Mutating a minibinder against ribonucleoside-diphosphate reductase

The target was ribonucleoside-diphosphate reductase from Saccharopolyspora, possibly a single domain of it.

Target sequence: MKRSDRSGSVGIAEVTVTPTITRRRLPRVRSGQRISASVGGVDLEVIMDLDNDGQLCDIHLPESGPHGSFQHGMLSAYVSMMSLALRYGAPLEEIVDRFVHTRFEPSGYTDDPDIPRAASVVDYLARRIALDFLPRTRQEMLGIAPGTRAVA

Starting binder sequence: SSERIERVIAELRRKAERGDPDAEEALRQIEDRLDEIEQVEDPELRQEVFEEFEKQVAVIGEVTGNPRMARQGAEIAGKQVRIILRAIERANS

Backbone model:
């Protein structure tokens, strides 16, 4: 039997210990979408960046006018924290599930036909993310209606 | 070096000492999360979560004059920290 069995040769023997926490690098060039919505009479805009596989990898706010400094600040912190979780490998479904139905002002009617009402801007965003990025079966299990009456 | 967090905590503590239950709960949420963040073993993750939480606490600091609103902000911020850390821990276990 003739086998080059230098298993310790080259890179294998020099493998650095892999960290227990994986941190994703965002792609240098990203595609994405910008979402405008009104929740309870308050306007918001959010930018959602996709990785090369079309998966949500980053969420941030554009440079836009104020919606009220407290509400804007809380939304900014919410999307920044969600982006942090995605970079560290958190499943999007788990994040969405934990934030849907969150009650916080402003709440009420939205101008998004897929999400006629929301309990908060946080709930709205969780629902919008679920509809755009989760499979239908997961949306149904989370109690997030698929949306418009146009199907009927 | 987090002078803003310490100012918000001090304001909420003063109101809680006067018997305001919303300030008491806001304070509890903030302090419990800071303790949990300090226990994060990975230094880079610990620092990043702390920085994002500090931004949330700064926003809460703008509304400490309305303890109910400060409580709501602290509950949301605290929920985010707990969900994020648990989700990251699960993903890397």

Nothing here was measured: all structures and binding effects are computational predictions.

With E44A/A87F, predicted binding came out far weaker than for the parent, the best design so far. In binder helix 3, E44 had formed a salt bridge with target R23, which alanine could not replace. In helix 4, A87 had touched target E94, whereas phenylalanine lay against the target's G89, A90 and P91 loop. Lost charge pairing or added bulk could have been responsible.

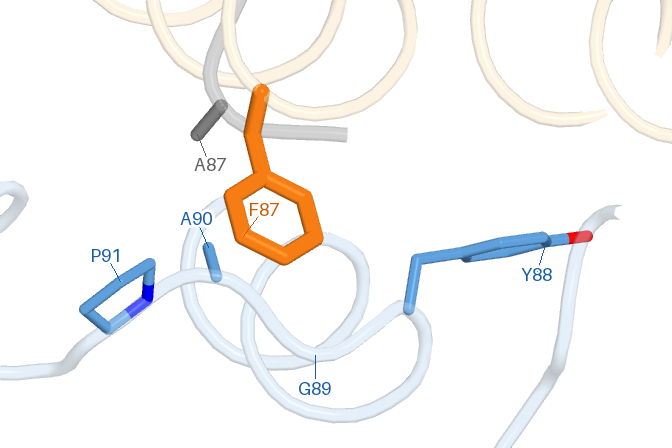
A87F near target Y88, G89, A90 and P91, with the old binder overlaid on the new pose (old side chain gray, new orange, target blue). The close-ups each come from a single predicted structure, whose polar contacts are dashed; the text counts only contacts that most of the models share.

The model indicated that I60A greatly weakened the interface. In helix 3, I60 had made no lasting target contact, and alanine only grazed target F70. The contacts did not explain the loss, though isoleucine may have supported the binder's own fold.

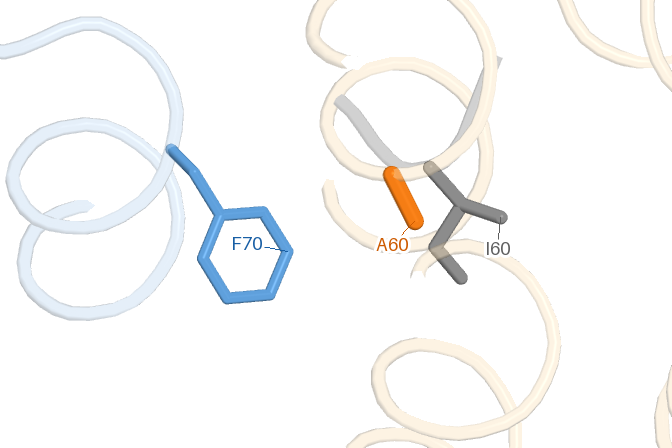
I60A beside target F70.

In the computational screen, V40A was predicted to leave binding about unchanged. Neither side chain at this binder loop position held a contact with the target, which probably explained the tolerance. The starting sequence remained the parent.

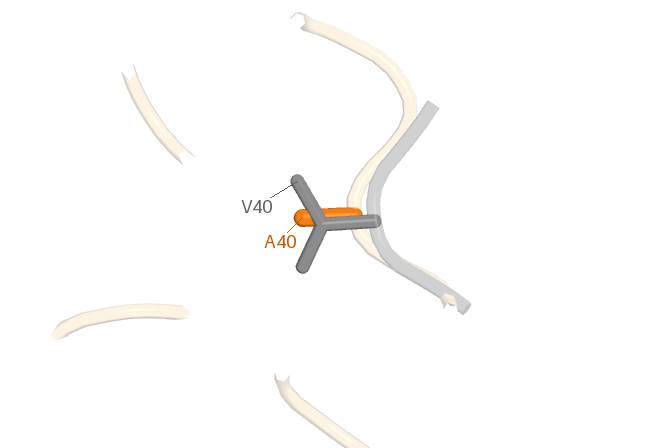
V40A, with no target residue close enough to draw.

E52K/R90H, placed in the parent, left predicted binding roughly where it was. In helix 3, E52 had rested against target M81; lysine also reached L84 and hydrogen-bonded to S80. In helix 4, histidine replaced the R90 salt bridge to target E94 with a hydrogen bond. Both sites seemed adaptable, although opposing effects could have cancelled. Neither mutation was kept.

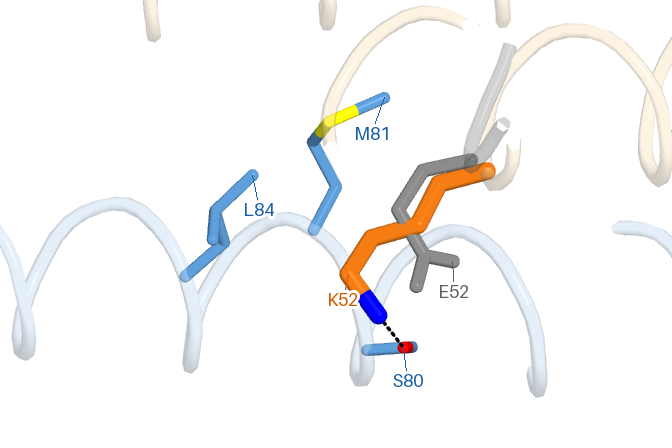
E52K with target S80, M81 and L84.

With V59A, computed binding came out about equal to the parent's. The helix 3 valine had touched target F70, G73 and M74, and alanine retained the latter two. A small nonpolar group apparently sufficed here, but offered no reason to change the parent.

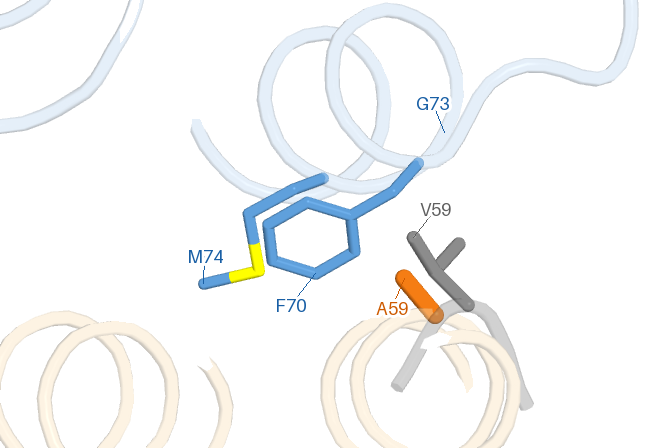
V59A facing target F70, G73 and M74.

According to the model, L45Q strengthened the interface. Like leucine, the helix 3 glutamine lay against target Y88, but its amide also hydrogen-bonded to the backbone of target I21, a plausible source of the gain. The pose shifted: binder E52 reached target S80 and L84, while the salt bridges from binder E44 to target R23 and binder E48 to target R87 disappeared. This design became the parent.

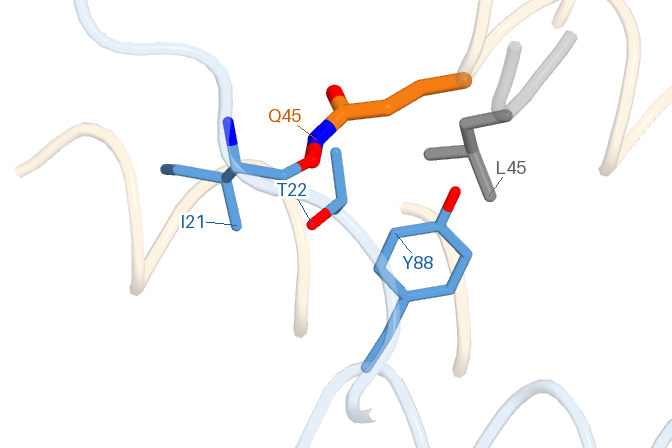
L45Q among target I21, T22 and Y88.

The screen predicted essentially unchanged binding for E48Q. In helix 3, E48 had formed a salt bridge with target R23 and a hydrogen bond with target Y88. Glutamine kept only the hydrogen bond, suggesting that the negative charge was dispensable. The parent retained E48.

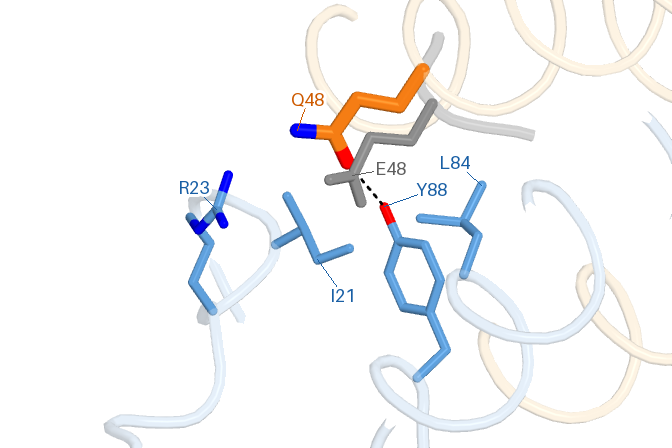
E48Q with target I21, R23, L84 and Y88.

Introducing K55L/Q80R shifted predicted binding sharply for the worse. In helix 3, K55 had only brushed target S80, and leucine met target M81. In helix 4, Q80 had nestled among target Y78, M81 and F99, hydrogen-bonding to the Y78 backbone. Arginine kept only M81, and the binder adopted a different pose. A charge probably suited this hydrophobic pocket poorly, although K55L could have contributed.

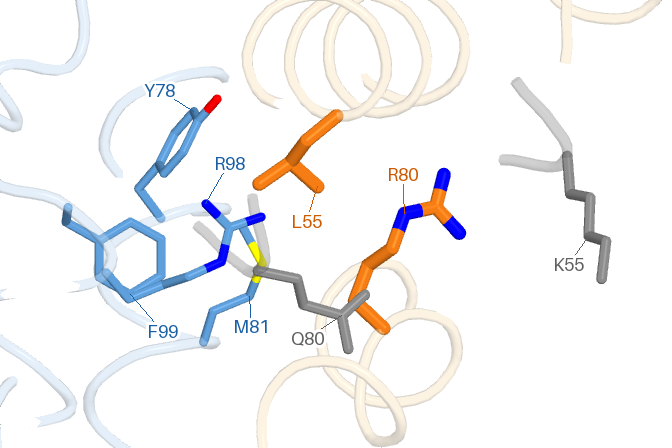
Q80R and K55L, with the old binder overlaid on the new pose and target Y78, M81, R98 and F99 drawn.

With E44M/Q56D, modelled binding came out far weaker than for the parent. Both positions lay in helix 3. Residue 44 had no persistent target contact before or after, and aspartate touched target A77 and M81 just as Q56 had. These contacts left the loss unexplained, but holding a carboxylate against nonpolar side chains may have been costly.

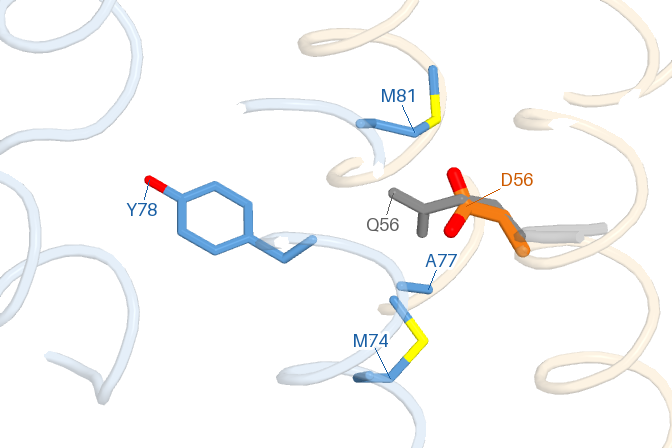
Q56D near target M74, A77, Y78 and M81.

The model suggested that R90N left the interface about as strong as before. Asparagine gave up the helix 4 arginine's contact with target P91 and its salt bridge to target E94, while binder R86 came against E94. As with R90H, that salt bridge appeared unnecessary. The mutation was not carried forward.

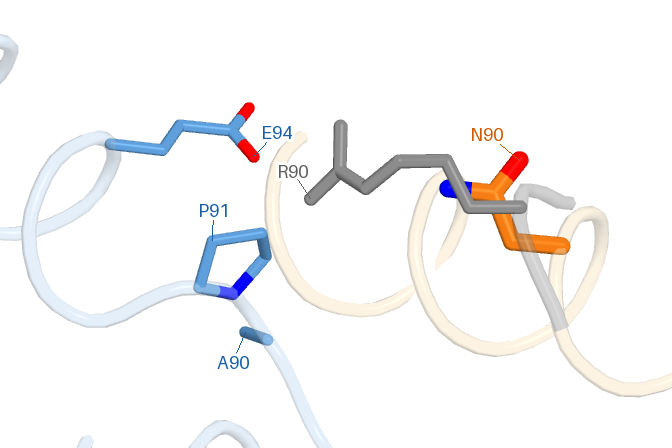
R90N near target A90, P91 and E94.

In the screen, F53R was predicted to weaken binding severely. The helix 3 phenylalanine had made only glancing contact with target M81, and with arginine the binder could not be placed reliably, so no new contacts could be read. One possible explanation was that a charge disrupted the binder's hydrophobic core.

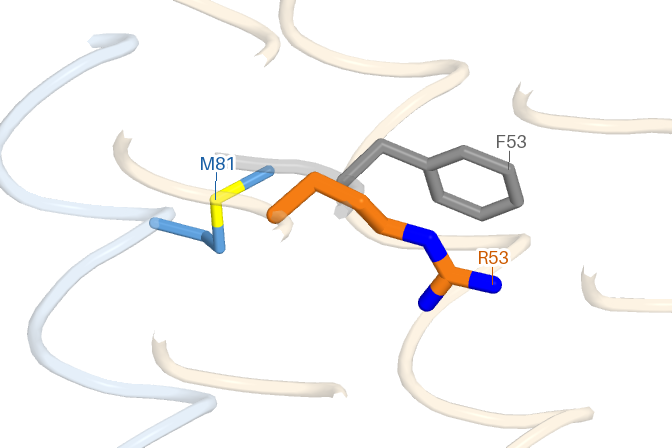
F53R with target M81.

E52V/Q80M, added to the parent, shifted predicted binding favorably. In helix 3, valine lost the E52 hydrogen bond to target S80 but fitted against S80, M81 and L84. In helix 4, methionine gave up the Q80 hydrogen bond to the target Y78 backbone, kept contact with Y78, M81 and F99, and reached M82. Binder K55 also gained hydrogen bonds to target S76 and S80. Nonpolar side chains likely matched this methionine-rich surface better, though neither mutation was tested alone. Both joined L45Q in the new parent.

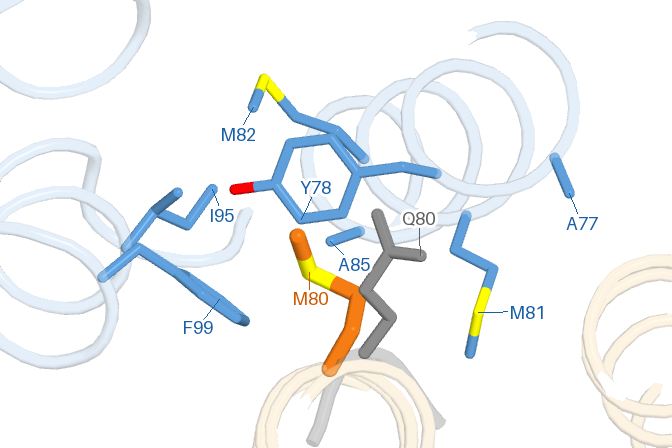
Q80M among target A77, Y78, M81, M82, A85, I95 and F99.

With R18A/Q56M, predicted binding came out level with the parent's. Position 18, in helix 1, stayed clear of the target. Methionine at 56 preserved contact with target M74, A77 and M81, and replaced a hydrogen bond to the Y78 backbone with nonpolar contact to that residue. Together with Q56D, this suggested a preference for a longer, uncharged side chain, though both came with a second mutation. The parent was unchanged.

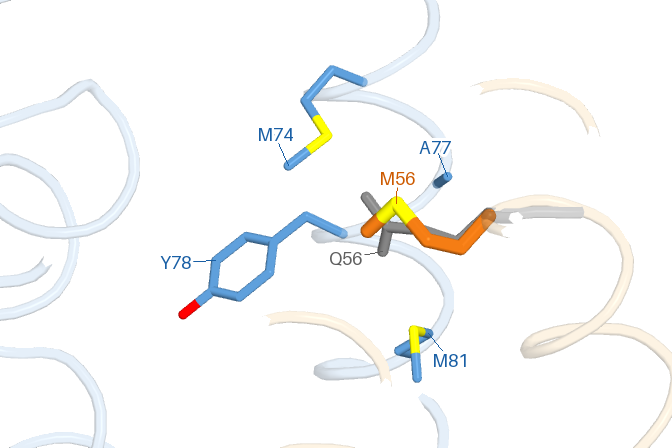
Q56M against target M74, A77, Y78 and M81.

In the model, G73S/A91K left the interface with much the same strength. Both sites lay in helix 4. Glycine had skimmed target M74 and F104, and serine added only a faint contact with F70. A91 had touched target T22, whereas lysine leaned against target Y88. Both positions seemed to have room to spare, and neither mutation was retained.

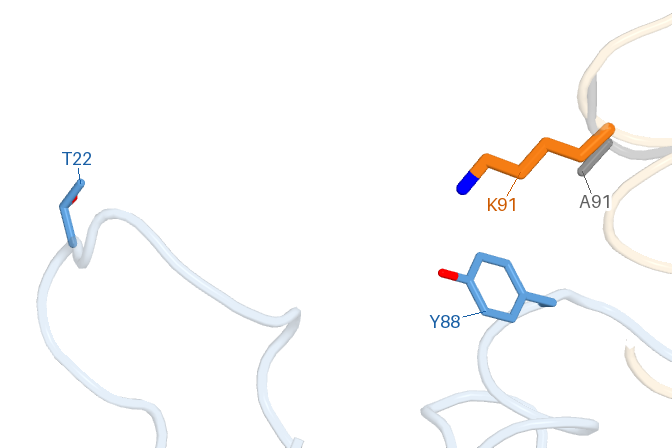
A91K near target T22 and Y88.

The screen predicted much weaker binding for E48R/I83D. Arginine at 48 lost the hydrogen bond to target Y88 and put a positive charge beside target R23. In helix 4, I83 had lain against target E94, I95 and R98; aspartate held only R98, gaining a salt bridge and a backbone hydrogen bond there. The pose shifted, and binder K55 lost its hydrogen bond to target S76. Repulsion, lost nonpolar contact or both may have outweighed the new salt bridge.

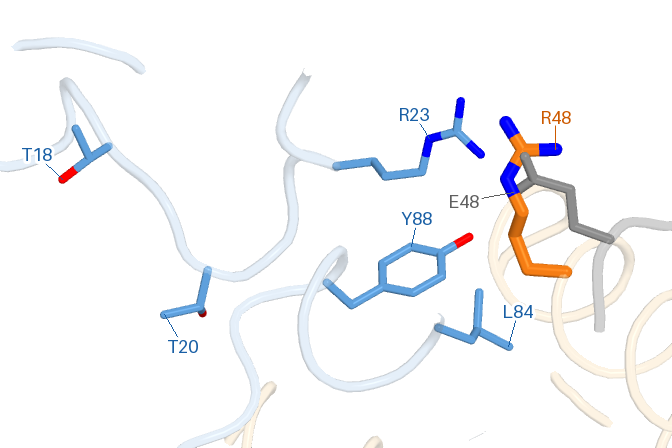
E48R with target T18, T20, R23, L84 and Y88.

The best design overall was L45Q/E52V/Q80M, which had a confidently modelled interface and was predicted to bind better than the start.

Final binder sequence: SSERIERVIAELRRKAERGDPDAEEALRQIEDRLDEIEQVEDPEQRQEVFEVFEKQVAVIGEVTGNPRMARQGAEIAGKMVRIILRAIERANS

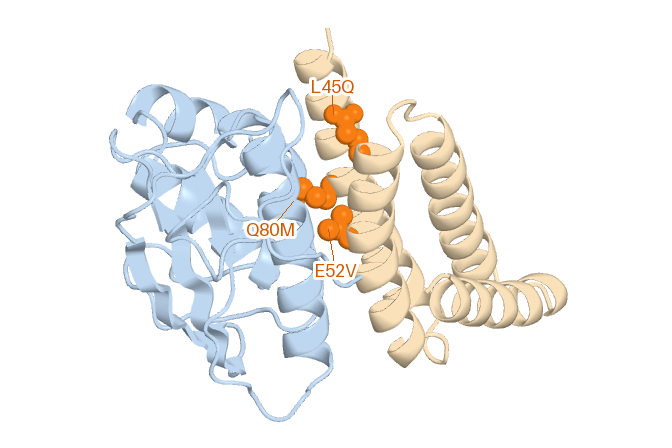
The final complex, with the target pale blue, the binder pale orange and side chains that differ from the start as orange spheres.

The predictions favored a largely nonpolar face on binder helices 3 and 4. At its center, the pairing of V52 and M80 covered target M81, with valine extending to L84 and methionine to Y78, M82 and F99. Binder Q56, I76, I83 and I84 surrounded them, and position 56 accepted glutamine or methionine. Toward the edge, the predictions favored Q45, able to offer a hydrogen bond to the target backbone, and either glutamate or glutamine at 48 to hydrogen-bond with target Y88. Binder K55 supplied polar contacts to target S76 and S80, while positions 40, 59 and 90 tolerated substitution.

The predictions argued for preserving binder F53 and I60 despite their scant target contact. With less certainty, because the mutations came in pairs, they argued against charges at binder positions 56, 80 and 83, a positive charge at 48 beside target R23, and a bulky ring at 87.